The binder covered a mixed surface on a thioesterase family protein from an uncultured Selenomonas species: the N-terminal methionine, a loop carrying an aspartate and an arginine, and a hydrophobic patch where strands met a lysine-rich helix.

Target sequence: MVETKIAVGMKREAVSKVTEENTAIAMKSGSLPVFATPSMTALMEQAAAELVDDLVPEDWTSVGISLNIRHKAATALGRDVRGEAEVKSFDGRQLTFAVKAFDDAGEIGEGIHERVLVNREKFMGKVAAK

Starting design, an 81-residue minibinder: RLIGVEEIKSAEDFEKFMKQMARVAGLNEKQYEEFRKKFPKRESVESYYNSYKVEYALLGKELTVEEFIKEFAEEVKEALQ

Predicted starting complex, target first:
Amino acid sequence: MVETKIAVGMKREAVSKVTEENTAIAMKSGSLPVFATPSMTALMEQAAAELVDDLVPEDWTSVGISLNIRHKAATALGRDVRGEAEVKSFDGRQLTFAVKAFDDAGEIGEGIHERVLVNREKFMGKVAAK
Amino acid sequence: RLIGVEEIKSAEDFEKFMKQMARVAGLNEKQYEEFRKKFPKRESVESYYNSYKVEYALLGKELTVEEFIKEFAEEVKEALQ
């Protein structure tokens, strides 16, 4: 029965830059100095996670349960990137997002992301007891 | 003795389940009225049940009937106080 301000159609953006720390080489996800697929994925998730945290009580948050994405274009070191998340469904606990990523030339990735709302202390207590 | 969401087959089963939750959570009559407004039918409770199953799956566990009833009762009691 957690009260939230979450509504279908809400969007959030996260911004970043391709740096030496988030390339495929740095992430050990490839051999080229381009924006890593896992780094793009993390940026998309950041947008979704921050959207939820802005709209739920402080003792609640969300955890990710799935990401299904496609990396559509490469982005060079030093370029600006951004991720976007849009709420597509929310049943009071579980959310589905459409996620996208962009550089200055256009869309570089897209996908579907799912999250579930959890109480911070209760969830972390269960994790610790595992 | 404990009734899980998957055992709710009729309106009578739903009534028994909701009264069980009221007893476990220790709800007074006013709190029970609010609880019933928030969860007017099986589908309302089923959504919460499915979400707790997802949460437990992230822990590598299957949610038991007893665990769900405890978790849901605690959440309802906290929300209605």

All structures and binding outcomes here came from computation, not measurement. Binder helix 3 lay across the hydrophobic patch, helix 4 offered glutamates to the target's basic residues, and several side chains surrounded target Met1. Each mutant was compared with the template, the best design up to that point. Mutations always refer to the binder.

## Mutant 1

Glu55Ala+Tyr56Phe+Leu80Arg gave a large predicted loss. In helix 3, Glu55 had formed salt bridges with target Arg93 and Lys126 and leaned on Val118 and Phe123, while Tyr56 grazed Lys126. Leu80, in helix 4, had touched target Met1. The mutant could not be placed reliably, and no single mutation could be blamed.

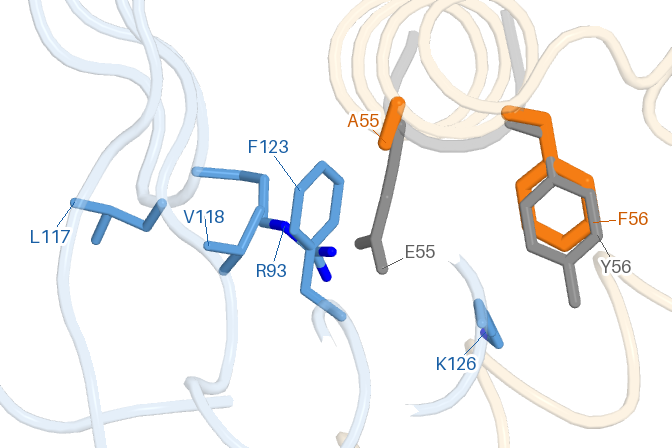
Glu55Ala and Tyr56Phe near target Arg93, Val118, Phe123 and Lys126, with old side chains gray, new ones orange and target residues blue. Each close-up shows one of several predicted models, with close polar atoms joined by dashes; the text follows the consensus of the predictions, so the two can differ.

## Mutant 2

Glu71Trp left predicted binding about level. This helix 4 position gave up its salt bridge with target Lys126, and the indole rested against Lys122 and Lys126. Contact with the lysines' hydrocarbon stems may have offset the missing charge.

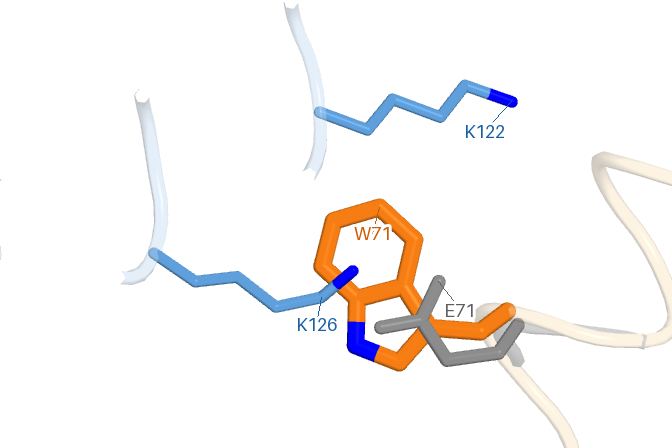
Glu71Trp with target Lys122 and Lys126.

## Mutant 3

A predicted loss followed Glu75His, in helix 4. The glutamate had hydrogen-bonded to the backbone of target Met1, touched Trp60 and paired with Arg93. Shorter and mostly neutral, histidine probably could not do the same, and its binding mode remained uncertain.

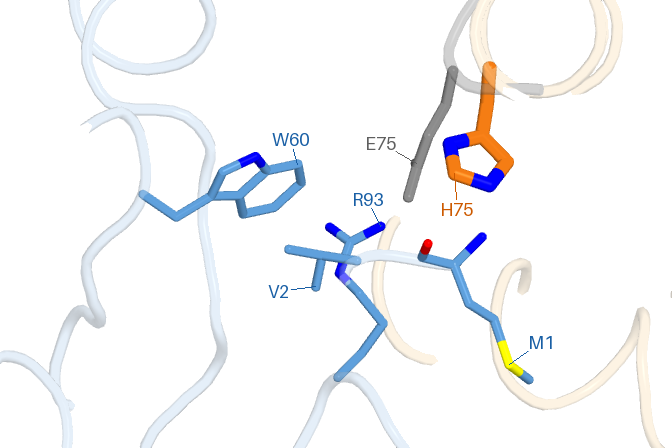
Glu75His with target Met1, Trp60 and Arg93.

## Mutant 4

Glu55Pro brought a predicted loss, with no dependable placement on the target. Proline removed the charge that had paired with target Arg93 and Lys126. Lacking a backbone amide hydrogen, it may also have distorted helix 3 over the hydrophobic patch.

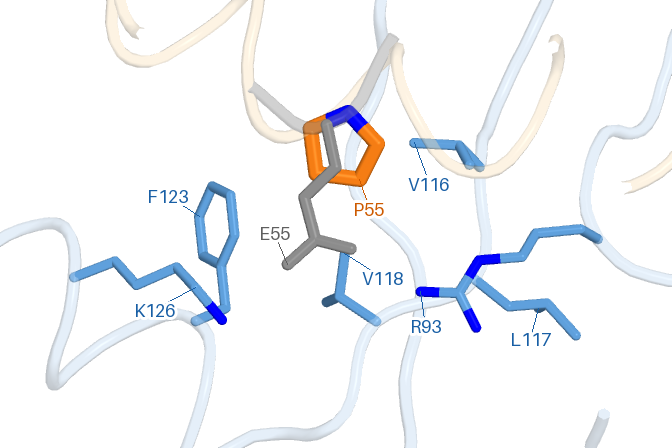
Glu55Pro with target Arg93, Val118, Phe123 and Lys126.

## Mutant 5

With Tyr56Ile came a predicted loss, and the complex was left ill-defined. The tyrosine had only brushed target Lys126, so its contacts did little to explain the result. Its ring may have supported the binder's own fold.

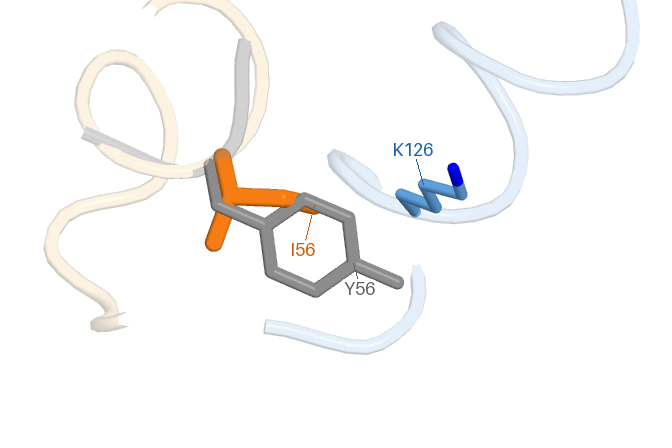
Tyr56Ile beside target Lys126.

## Mutant 6

Val76Ile, in helix 4, made little predicted difference. Valine had sat against target Met1, whereas the larger isoleucine only skimmed it. Elsewhere, binder Tyr48 reached target Gly92, and binder Glu75 gained a hydrogen bond to the backbone of target Val2, perhaps compensating.

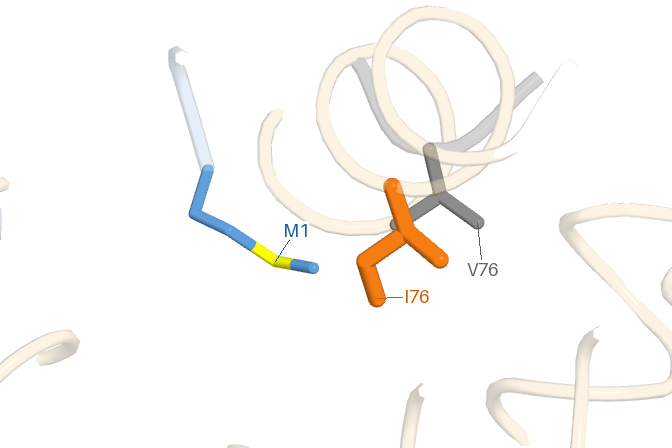
Val76Ile beside target Met1.

## Mutant 7

For Ser51Gln+Leu59Lys+Glu71Lys, the predicted loss was large. In helix 3, Ser51 had touched target Arg93 and Leu59 had covered Phe123, Lys126 and Val127, while Glu71 had paired with Lys126. No credible arrangement emerged. Lysines facing a basic helix plausibly caused repulsion, though the mutations were not separated.

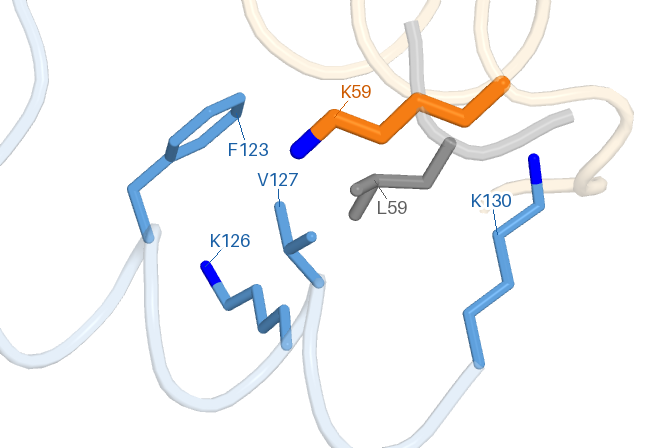
Leu59Lys, laid onto the earlier design's pose, with target Phe123, Lys126, Val127 and Lys130.

## Mutant 8

Glu78Tyr was essentially neutral in the prediction. This helix 4 residue exchanged a salt bridge with target Lys122 for a hydrogen bond to target Asp59. Binder Glu71 took up the pairing with Lys122 and binder Glu75 settled against target Met1, suggesting that neighbours could cover for the missing acid.

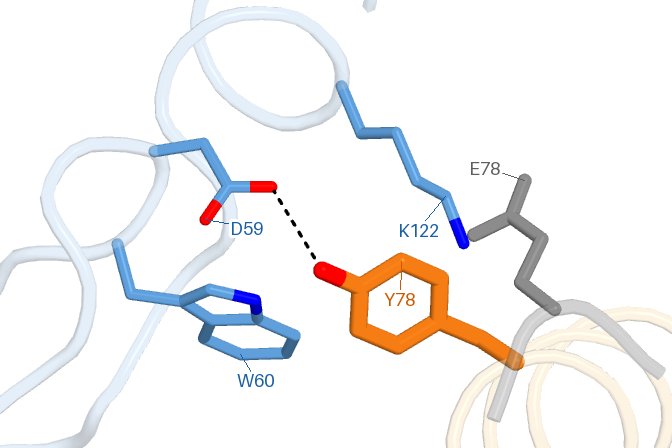
Glu78Tyr with target Asp59, Trp60 and Lys122.

## Mutant 9

Glu75Arg produced a predicted loss. It put a positive charge where glutamate had paired with target Arg93 and bonded to the Met1 backbone, and the binder's position became uncertain. Together with the histidine result, this suggested a need for the carboxylate.

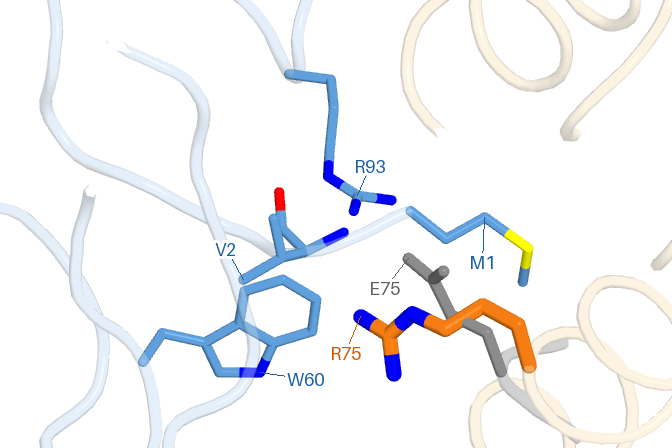
Glu75Arg with target Met1, Trp60 and Arg93.

## Mutant 10

Leu59Arg resulted in a predicted loss and no trustworthy model of the complex. Leucine had suited the nonpolar surface of target Phe123, Val127 and the Lys126 stem. A charged guanidinium group probably matched neither that surface nor the nearby lysines.

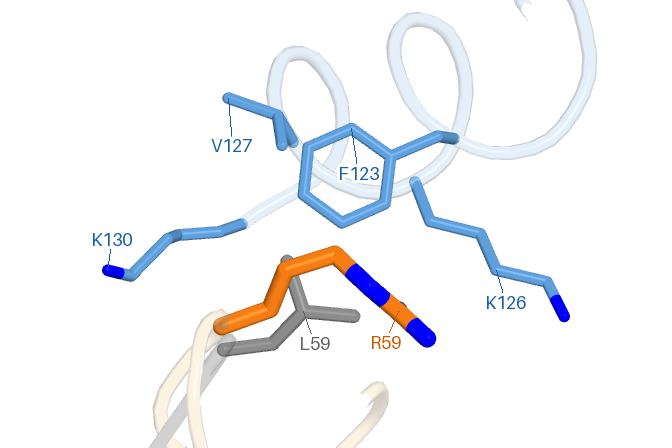
Leu59Arg with target Phe123, Lys126, Val127 and Lys130.

## Mutant 11

Glu55Val yielded neither a predicted gain nor a loss. The salt bridges to target Arg93 and Lys126 disappeared, but valine kept contact with Val118 and Phe123 and added Val116. Charge was apparently dispensable here if nonpolar contact replaced it.

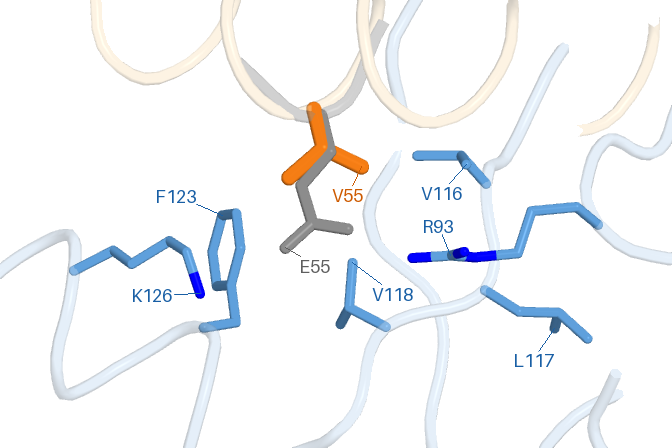
Glu55Val with target Arg93, Val116, Val118, Phe123 and Lys126.

## Mutant 12

Glu71Asp gave a predicted gain and became the template. The shorter acid kept the salt bridge with target Lys126, while binder Tyr48 gained contact with target Gly92 and a hydrogen bond to its backbone. A small shift in how the binder sat may have helped, but the local contact alone did not explain the gain.

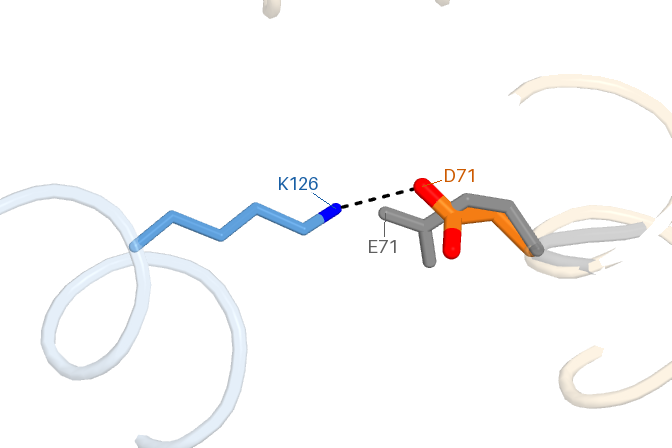
Glu71Asp beside target Lys126.

## Mutant 13

A predicted gain came with Ser51Gly, which was carried forward. Serine had pressed against target Arg93, whereas glycine lightly met Arg93, Gln94 and Val116. Binder Ser47 moved its hydrogen bond from the side chain of target Asp91 to its backbone. Binder Tyr48 lost its bond to target Gly92, and binder Leu58 its contact with target Val63. Removing the side chain may have relieved crowding enough to outweigh these changes.

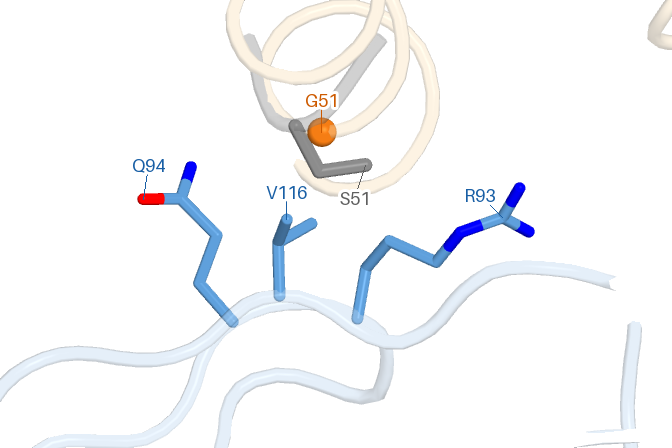
Ser51Gly with target Arg93, Gln94 and Val116.

## Mutant 14

Glu55Asp caused a large predicted loss and left no reliable binding mode. Although it kept the charge, aspartate may have fallen short of target Arg93 and Lys126 and held its carboxylate against Val118 and Phe123. The tolerance of valine, on an earlier template, fitted the idea that this site needed nonpolar atoms near the backbone.

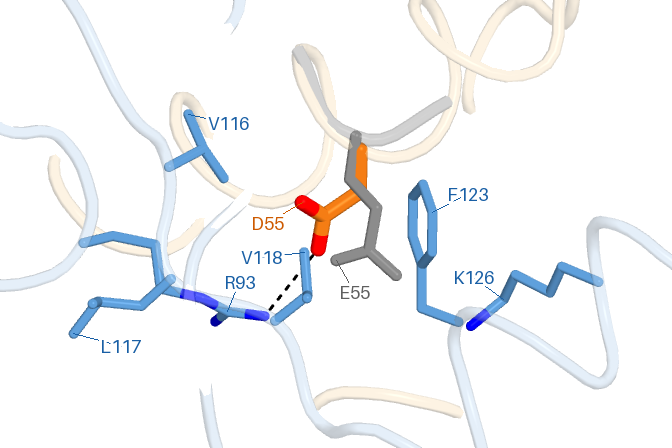
Glu55Asp with target Arg93, Val118, Phe123 and Lys126.

## Mutant 15

Tyr56Asp led to a large predicted loss. In this template the tyrosine lay against target Lys126, and aspartate formed a salt bridge with that lysine instead. As with isoleucine, the missing aromatic ring was a possible cause, and an ion pair did not make up for it.

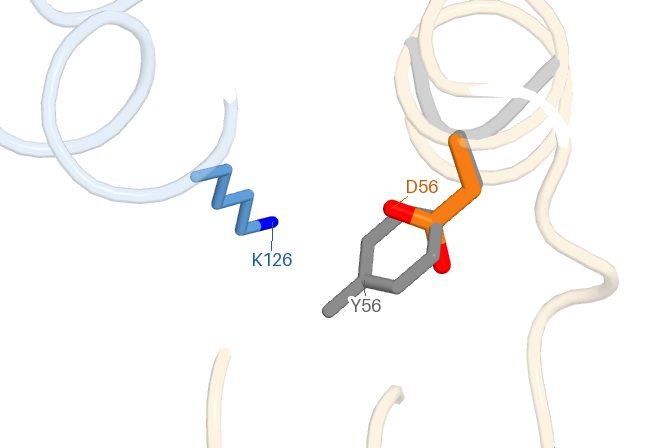
Tyr56Asp beside target Lys126.

## Mutant 16

Phe14Leu+Ser47Ala+Leu59Met showed a predicted gain and became the template. Position 14, in helix 1, had no stable target contact before or after. In helix 3, Ala47 still touched target Asp91 but lacked serine's hydrogen bond. Met59 reached target Phe123 as well as Lys126 and Val127, whereas leucine in the preceding template met only the latter pair. Binder Ala79 lost contact with target Met1. Flexible methionine may have fitted the patch better, but its contribution was not isolated.

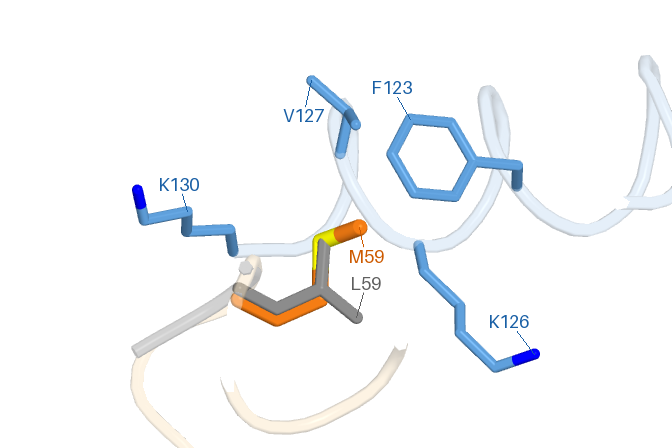
Leu59Met with target Phe123, Lys126, Val127 and Lys130.

## Mutant 17

Phe35Leu+Phe39Val+Gly51Ala registered a predicted loss. In helix 2, Leu35 preserved the contact with target Met1, but loop residue Val39 scarcely reached that methionine. Ala51 restored close contact with target Arg93, and binder Tyr48 lost a hydrogen bond to the backbone of target Val2. Thinner cover over Met1 or renewed crowding at Arg93 could each have contributed.

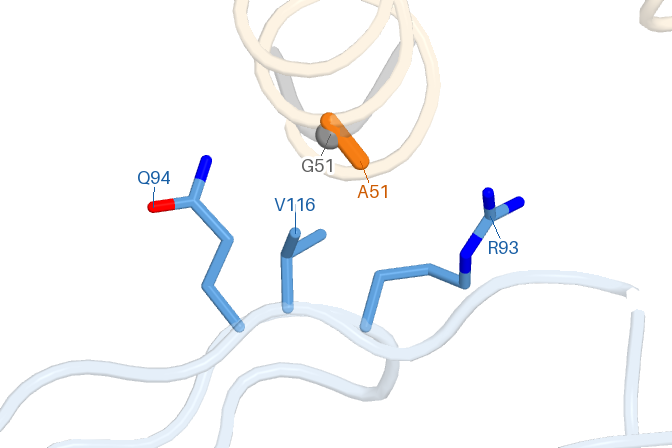
Gly51Ala with target Arg93, Gln94 and Val116.

## The final design and the target's preferences

The best design was mutant 16, which carried Phe14Leu+Ser47Ala+Ser51Gly+Leu59Met+Glu71Asp. It showed a large predicted gain over the start, with a well-defined modelled interface.

Final sequence: RLIGVEEIKSAEDLEKFMKQMARVAGLNEKQYEEFRKKFPKRESVEAYYNGYKVEYALMGKELTVEEFIKDFAEEVKEALQ

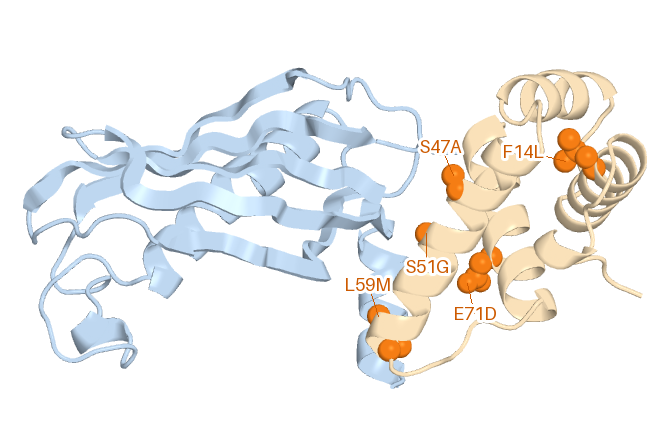
The whole final complex, with the target pale blue, the binder pale orange and side chains that differ from the start as orange spheres.

The predictions favored nonpolar cover for target Ile65, Val116, Phe123 and Val127, supplied by binder Val54, Leu58 and Met59. Target Met1 was enclosed by binder Phe35, Lys38, Phe39, Tyr48, Val76 and Leu80. Along binder helix 3, the predictions preferred glycine at 51 and tyrosine at 56, and accepted glutamate or valine at 55.

Acids in binder helix 4 matched the target's basic residues: Glu75 met Arg93, Asp71 met Lys126, and Glu74 and Glu78 met Lys122. Position 75 appeared to need its glutamate, whereas 71 and 78 each tolerated an aromatic residue. The predictions disfavored arginine at 59 or 75, histidine at 75, proline or aspartate at 55, and isoleucine or aspartate at 56. Negative charge seemed to help only where it left the nonpolar fit intact.